# Reading nanobody edits against a Streptomyces anti-sigma factor antagonist

The starting design is a nanobody (VHH) that sits across a helical patch and the neighbouring loops of an anti-sigma factor antagonist from Streptomyces, using both its CDR loops and its framework. None of these binders has been made or assayed, so every structure and binding effect is a prediction.

Target sequence: MTGNRPDPEGHTELDVRTGRPTPDSRLITVSGELDRGTRDRFDRVARAVLAERPATVLVELSGTGFIDSSGLTSLINAYRTALQTGVRLALVAPSEPVARILALTGIDQVIDSYPTSGAALHA

Starting nanobody: EVQLVESGGGLVQPGRSLTLSCAASGFTSSITLMGWYRQAPGKQRELVAAIKGGFILYADSVKGRFTISRDNAKNSIYLQMNSLRPEDTALYYCAARSARYPGKLYWGQGTQVTVSS

A model of the two together, with the target as the first chain:
């Protein structure tokens, strides 16, 4: 199935935007559903940002309403890449359903999470 | 500040084992991540192993041969290096990350491991 998906109520495209809240940090803002069908966009952006080797990368998840096992793998892979390059990676403001999944899977014990970007940068 | 002191390096024959130790001192209560990196002559520093809580990551080249462990009471990590090869010859550095200054990675002075006949 390679055709368009013209169902505006059945699917949400993943929006992944980047920013630079400080000279030594990057922010990746993820909105929508992070899953098998959308993770490639996140993976590509994360790879590019991590290749810059900033001191800190924040992944902001307040607009991410759903994450499946493929999306969780993408977050873990980003964290592993950060470790390999000496970059700090942390999550910001995971939505209530995403925070629950992170807790159930134990990923919240591995990847630090903060309620705001400011809290993460001032920690 | 956090200070890191490595020990246990030396000259060994291929196939033998060594254990490296790294002790942290200073403001150790906020240390979250610790690990081992190495740098061979003419090469870039590379990750060997990292540990944070129950999460452990190894470089592919050392999987199955090296084991990292951590003693939180002693603020120490260890690297058990088995089946050593000449390619493991490097200066081995301990590294730590602190929640107080999370953008900074602290480094020890390094301990030399030389694997040769």
């Amino acid at each position: 199935m390679t055709g368009n998906r013209p169902d505006p109520e059945g699917h949400t495209e993943l929006d992944v935007r980047t920013g630079r809240p400080t000279p030594d940090s990057r922010l990746i803002t993820v909105s929508g559903e992070l899953d098998r069908g959308t993770r490639d966009r996140f993976d590509r952006v994360a790879r590019a940002v991590l290749a810059e080797r900033p001191a800190t990368v924040l992944v902001e998840l307040s607009g991410t309403g759903f994450i499946d096992s493929s999306g969780l793998t993408s977050l873990i892979n980003a964290y592993r890449t950060a470790l390999q390059t000496g970059v700090r990676l942390a999550l910001v403001a995971p939505s209530e359903p995403v925070a629950r999944i992170l807790a159930l899977t134990g990923i919240d014990q591995v990847i630090d999470s903060y309620p705001t970007s400011g809290a993460a940068l001032h920690a | 500040e956090v200070q890191l002191v490595e020990s246990g390096g030396g000259l060994v024959q291929p196939g033998r084992s060594l254990t490296l130790s790294c002790a942290a001192s200073g403001f150790t209560s906020s240390i979250t991540l610790m690990g081992w990196y190495r740098q061979a002559p003419g090469k870039q520093r590379e990750l060997v192993a990292a540990i944070k809580g129950g999460f452990i990551l190894y470089a592919d080249s050392v999987k199955g041969r090296f084991t990292i462990s951590r003693d939180n009471a002693k603020n120490s990590i260890y690297l058990q290096m088995n089946s050593l090869r000449p390619e493991d010859t490097a200066l081995y550095y301990c590294a730590a990350r602190s929640a107080r200054y999370p953008g900074k990675l602290y480094w020890g002075q390094g301990t030399q491991v030389t694997v040769s006949s």

Numbering is sequential along each chain and follows no antibody scheme. On the helical patch, binder L33 rests against target L83, binder L47 against target Q84, binder F55 against target Y79 and V110, and binder L57 against target R80 and L83. Binder Y37 hydrogen-bonds to the backbone of target L83, while binder K52 bonds to the backbone of target V110 and forms a salt bridge with target D112. In CDR3, R97 and P102 both lie against target R88, and P102 also meets target A123.

Each mutant is made from the incumbent, the best design so far, and compared with it.

## Mutant 1: G53R and P102S

Together, G53R in CDR2 and P102S in CDR3 are predicted to impair binding. Binder G53 has no consistent contact with the target, whereas P102 lies against target R88 and A123. The mutant cannot be placed reliably, so its new contacts are unknown. Glycine and proline both have unusual backbone preferences, and replacing either could reshape a loop, but the two effects cannot be separated here. Neither edit is kept.

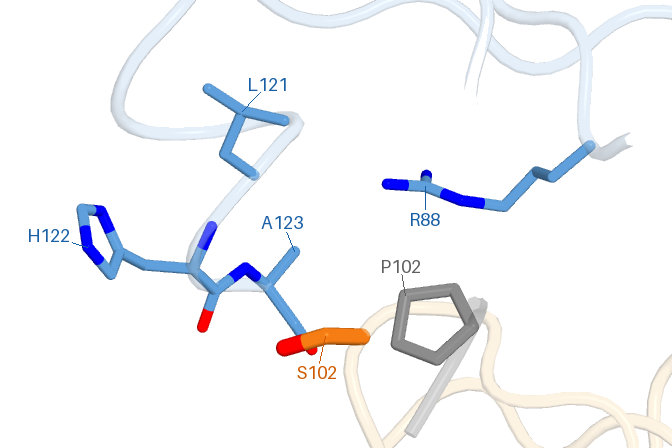
P102S near target R88, L121, H122 and A123, with the old side chain in gray, the new one in orange and target residues in blue. Dashes in these pictures mark polar contacts in a single prediction; only those that persist from model to model count as bonds in the text.

## Mutant 2: R97T

The predicted effect of R97T in CDR3 is strongly negative. The binder's arginine lies along R88, on a target strand, and with threonine there is no dependable pose. A short, branched side chain probably cannot cover the surface that the long arginine reaches. R97 stays.

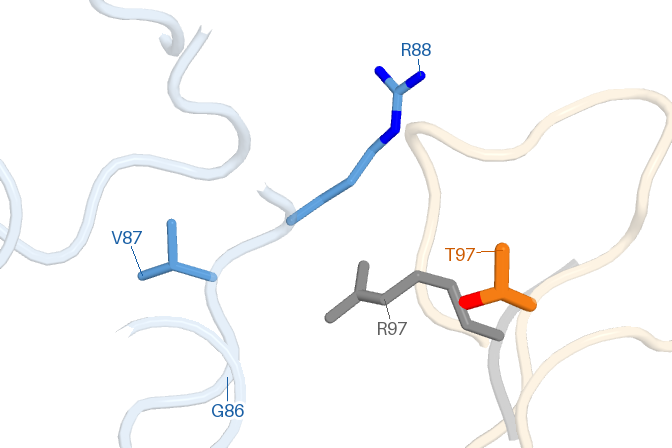
R97T beside target G86, V87 and R88.

## Mutant 3: P102I

P102I is far inferior by the score and is dropped. Isoleucine is nonpolar and might seem able to take over proline's contacts with target R88 and A123, yet the mutant's placement is uncertain. This suggests that proline supplies more than hydrocarbon surface, perhaps by restraining the CDR3 backbone with its ring.

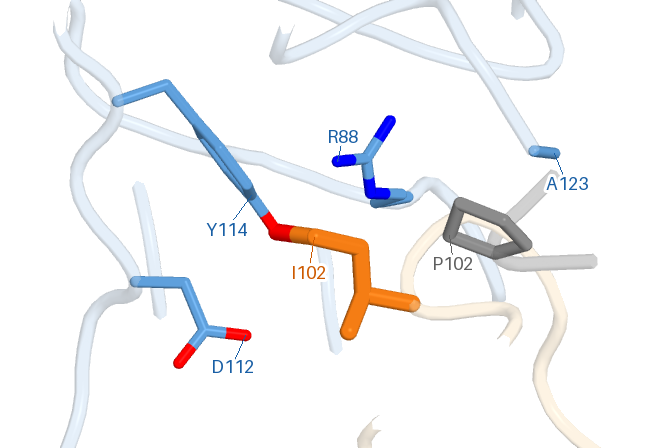
P102I with target R88, D112, Y114 and A123.

## Mutant 4: F55M

In CDR2, F55M is predicted to destabilize the complex severely. The phenylalanine sits against Y79 and V110, both in target helices, while the methionine version has no trustworthy pose. Methionine keeps the hydrophobic character but trades a flat, rigid ring for a flexible chain, so shape is likely to matter here. F55 is retained.

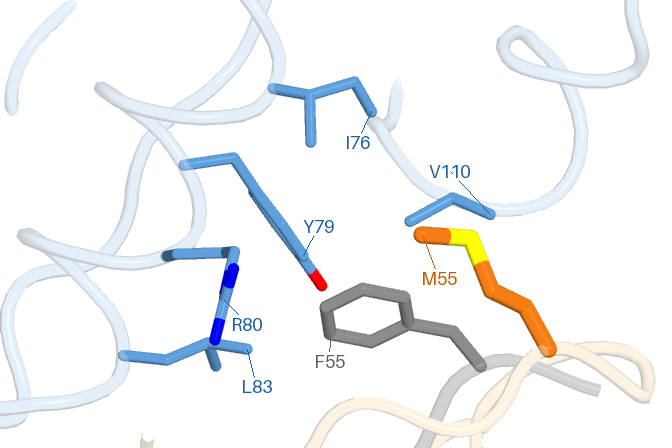
F55M among target I76, Y79, R80, L83 and V110.

## Mutant 5: P102V

P102V has a large negative predicted effect, and the starting design remains the incumbent. The modelled complex is too uncertain to show whether valine still meets target R88 and A123. Valine is close to proline in size, which makes excess bulk a less likely explanation than loss of the ring.

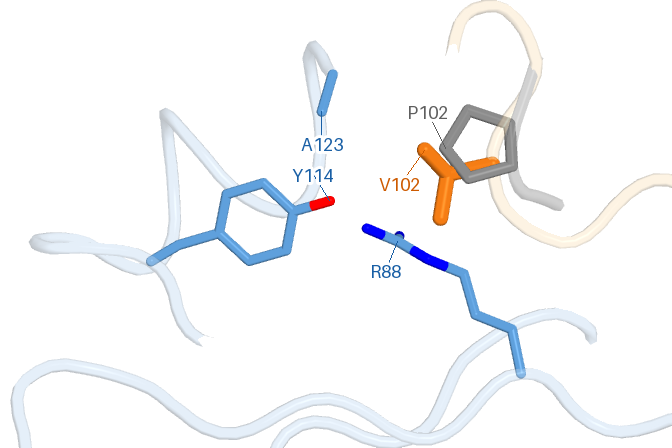
P102V laid onto the incumbent's pose, with target R88, Y114 and A123.

## Mutant 6: K52L

The CDR2 edit K52L is predicted to impair binding greatly. Lysine's charged tip pairs with target D112 and donates a hydrogen bond to the backbone of target V110. No reliable pose emerges with leucine, which is chemically incapable of either interaction. Losing this polar anchor is the likely cause, and the edit is discarded.

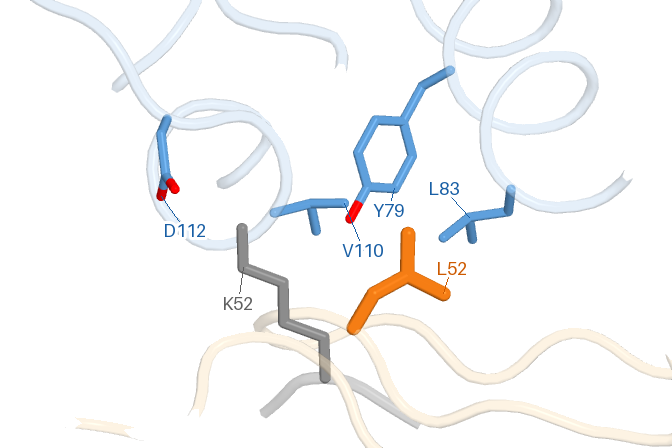
K52L superimposed on the incumbent's pose, with target Y79, L83, V110 and D112.

## Mutant 7: L57H

L57H, also in CDR2, is predicted to improve binding. Histidine rests against target R80 and L83 just as leucine does, so its contacts alone do not explain the gain. One possibility is that a more polar side chain suits a site bordered by the target's charged R80 and polar Q84. This mutant becomes the incumbent.

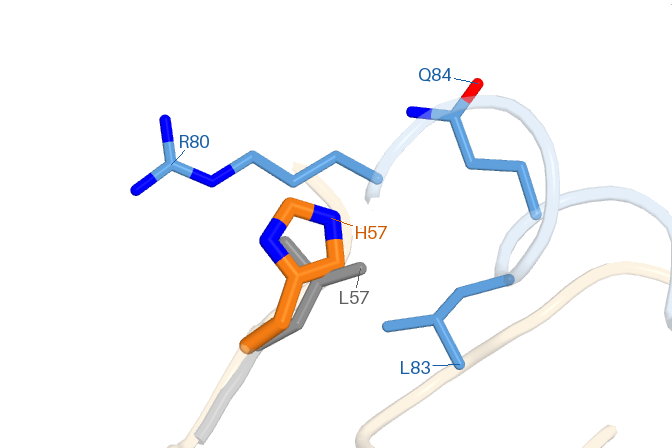
L57H next to target R80, L83 and Q84.

## Mutant 8: P102Y

With P102Y, the design is far inferior to the new incumbent by the score. An aromatic ring could in principle stack on target R88, where the proline sits, but no credible pose supports that idea. Tyrosine also lacks proline's backbone constraint, which may again be the problem. P102 stays.

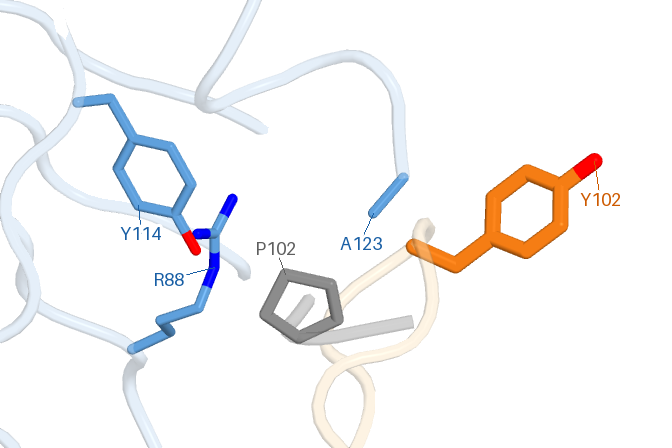
P102Y overlaid on the incumbent's pose, with target R88, Y114 and A123.

## Mutant 9: R97Y

R97Y is predicted to destabilize the complex substantially and is not kept. In the incumbent, binder R97 both lies against target R88 and hydrogen-bonds to the backbone of target G86. Where tyrosine would sit is unresolved. Since small threonine and large tyrosine both fare badly, the site seems to favor arginine's combination of reach, flexibility and hydrogen-bond donors.

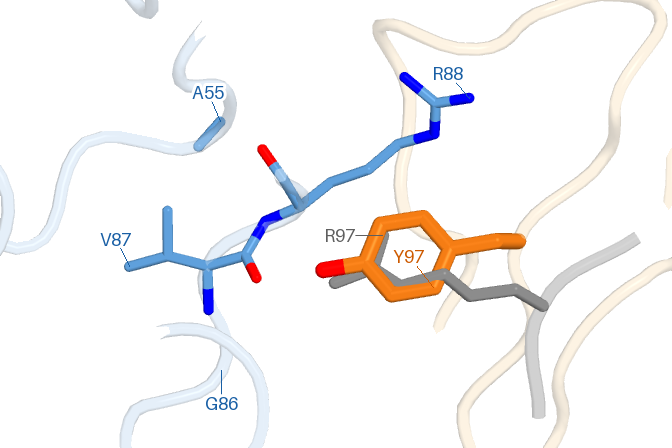
R97Y with target A55, G86, V87 and R88.

## Mutant 10: F55D

For F55D, the predicted effect is sharply negative. The incumbent's phenylalanine covers target Y79, L83 and V110, and the aspartate mutant has no well-defined placement. Aspartate offers little nonpolar surface, and burying its charge against this hydrophobic patch would probably be costly. The incumbent is unchanged.

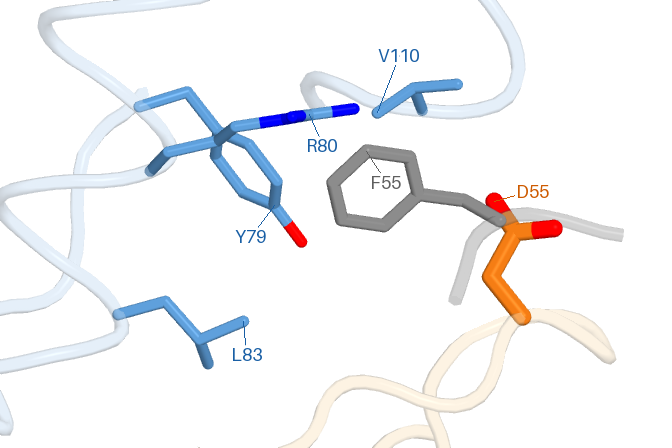
F55D near target Y79, R80, L83 and V110.

## Mutant 11: K52R and L105S

Combining K52R in CDR2 with L105S in CDR3 is predicted to impair binding. Arginine preserves lysine's links to target V110 and D112 and adds a hydrogen bond to the backbone of target Q109. Serine gives up leucine's contact with target G86 and only grazes target R88.

The whole pose also shifts. Binder L33 leaves target L83, and binder P102 trades target R88 and A123 for H122. The extra hydrogen bond apparently does not offset the packing lost elsewhere, though neither edit can be blamed alone. Both are dropped.

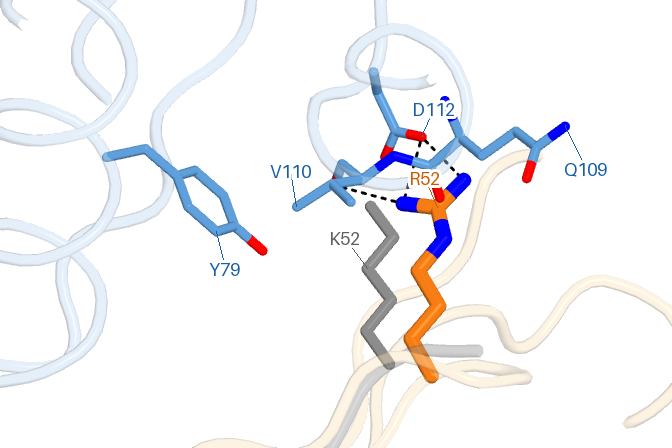
K52R with target Y79, Q109, V110 and D112.

## Mutant 12: H57E and R100I

Combining H57E in CDR2 with R100I in CDR3 is predicted to stabilize the complex. Glutamate maintains the packing against target R80 and L83 and adds a salt bridge to R80. Binder position 100 only brushes target A123, whether it holds arginine or isoleucine. The new charge pair is a plausible explanation, but the edits arrive together and neither can be given the credit. Both are carried forward.

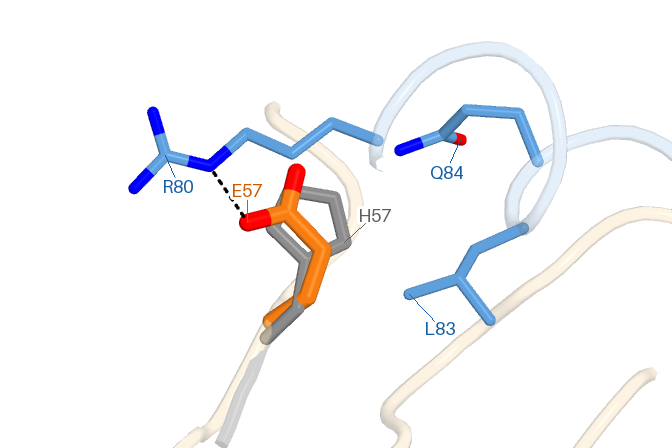
H57E beside target R80, L83 and Q84.

## Mutant 13: G103R

The predicted effect of G103R in CDR3 is roughly neutral. Glycine makes only glancing contact with target T56 and R88, whereas arginine reaches target L121, lying against it and hydrogen-bonding to its backbone. The cost of ordering a long, flexible side chain may cancel what those contacts offer. The incumbent keeps G103.

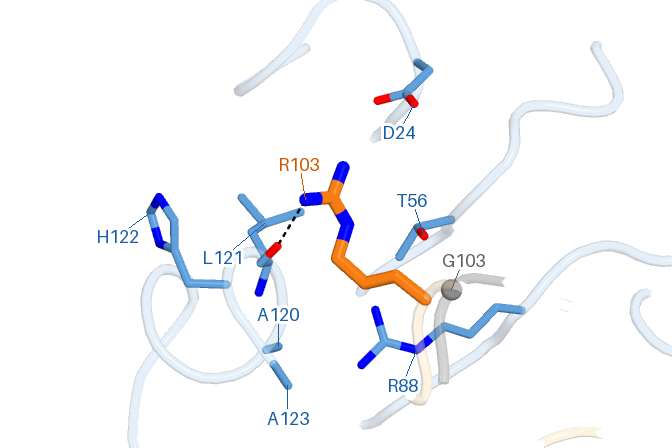
G103R with nearby target residues, including T56, R88 and L121.

## Mutant 14: E57D

E57D is about level with the incumbent by the score. The shorter aspartate loses contact with target L83 but still lies against target R80 and forms the salt bridge. This suggests that, for an acidic residue here, pairing with R80 matters more than reaching L83. The binder keeps E57.

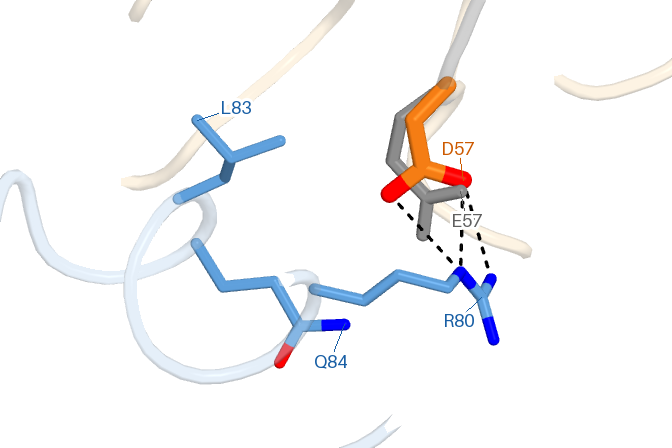
E57D with target R80, L83 and Q84.

## Mutant 15: L33N

In CDR1, L33N is predicted to impair binding severely. The binder's leucine makes a hydrophobic contact with target L83, while asparagine only skims target Y79 and L83. A polar amide probably leaves this nonpolar surface poorly covered, in a region where several binder side chains converge. L33 is retained.

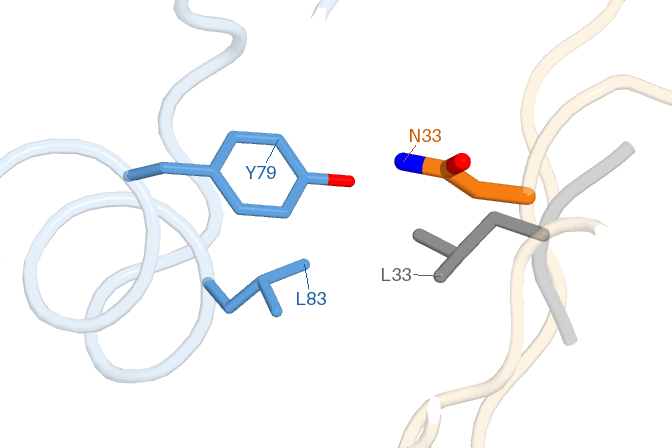
L33N near target Y79 and L83.

## Mutant 16: Y101N

The CDR3 edit Y101N is superior by the score and joins the incumbent. Both tyrosine and asparagine make only marginal contact with target A123, so the contacts do not account for the result. An indirect effect on the loop's conformation is possible.

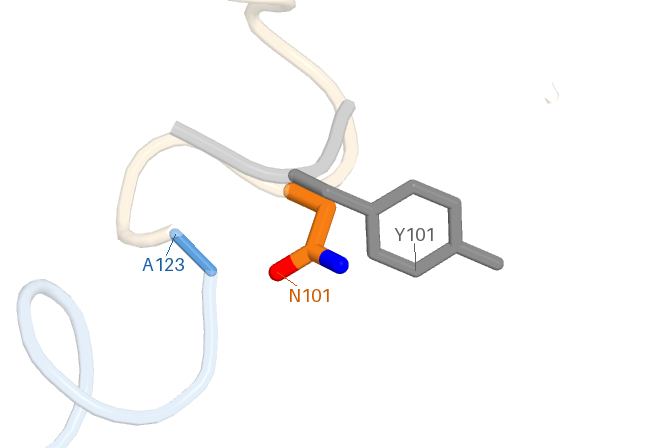
Y101N beside target A123.

## Mutant 17: P102V

Made on the current incumbent, P102V has a negative predicted effect. This time the contacts can be read: valine keeps proline's packing against target R88 and A123, and binder V102 and N101 each gain a backbone-to-backbone hydrogen bond with A123. The penalty is smaller than in mutant 5, so the surrounding sequence appears to matter. Even so, the added bonds seem not to make up for losing proline's ring, and P102 stays.

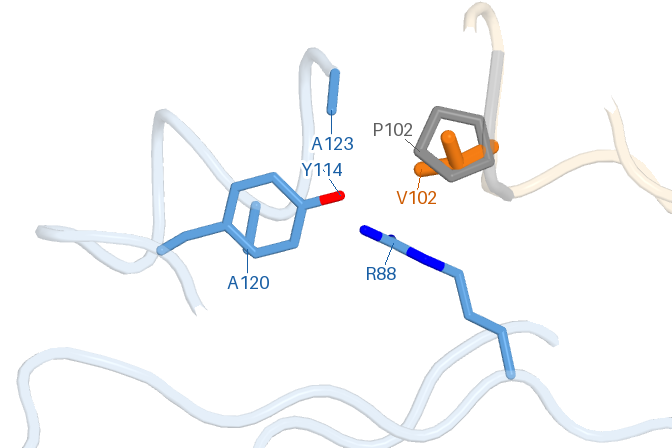
P102V with target R88, Y114, A120 and A123.

## The final design

The best design overall is mutant 16, which carries L57E, R100I and Y101N relative to the start and is far superior to it by the score. Its interface is predicted with confidence.

Final nanobody: EVQLVESGGGLVQPGRSLTLSCAASGFTSSITLMGWYRQAPGKQRELVAAIKGGFIEYADSVKGRFTISRDNAKNSIYLQMNSLRPEDTALYYCAARSAINPGKLYWGQGTQVTVSS

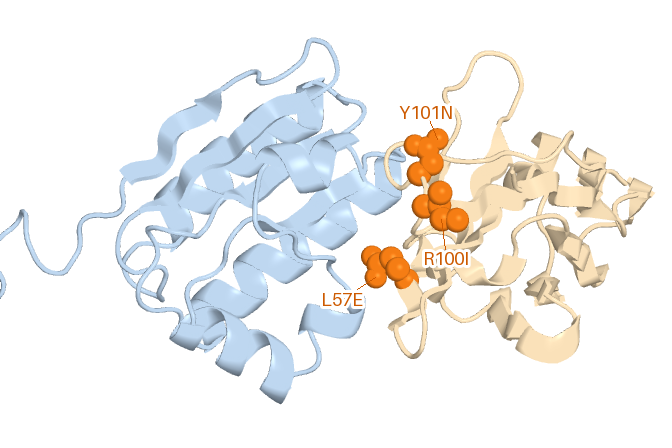
The whole final complex, with the target in pale blue, the binder in pale orange and the side chains that differ from the start as orange spheres.

## What this target wants from a binder

The predictions favor hydrophobic cover for target Y79, L83 and V110, supplied by leucine at binder position 33 and phenylalanine at 55. Polar replacements at these positions are heavily penalized, as is flexible methionine at 55. Framework residues extend the final interface, although no mutant tests them: binder Y37 bonds to the backbone of target L83, binder L47 rests on target L83 and Q84, and binder Q44 bonds to target R53.

Around that patch, the predictions favor complementary charges. Binder K52 pairs with target D112, and an acid at binder position 57 pairs with target R80, with glutamate and aspartate about equal. Leucine at 52 is strongly disfavored, while arginine there is never assessed alone.

In CDR3, the preferred residues are arginine at 97, against target G86 and R88, and proline at 102, against target R88 and A123. Every mutant that replaces either fares worse. Binder L105 also meets target G86, though its contribution is not isolated. Positions 100, 101 and 103, which scarcely reach the target, leave more room for change, with asparagine favored over tyrosine at 101. Overall, the predictions favor varying these peripheral positions and argue against giving up established packing or the proline for an extra hydrogen bond.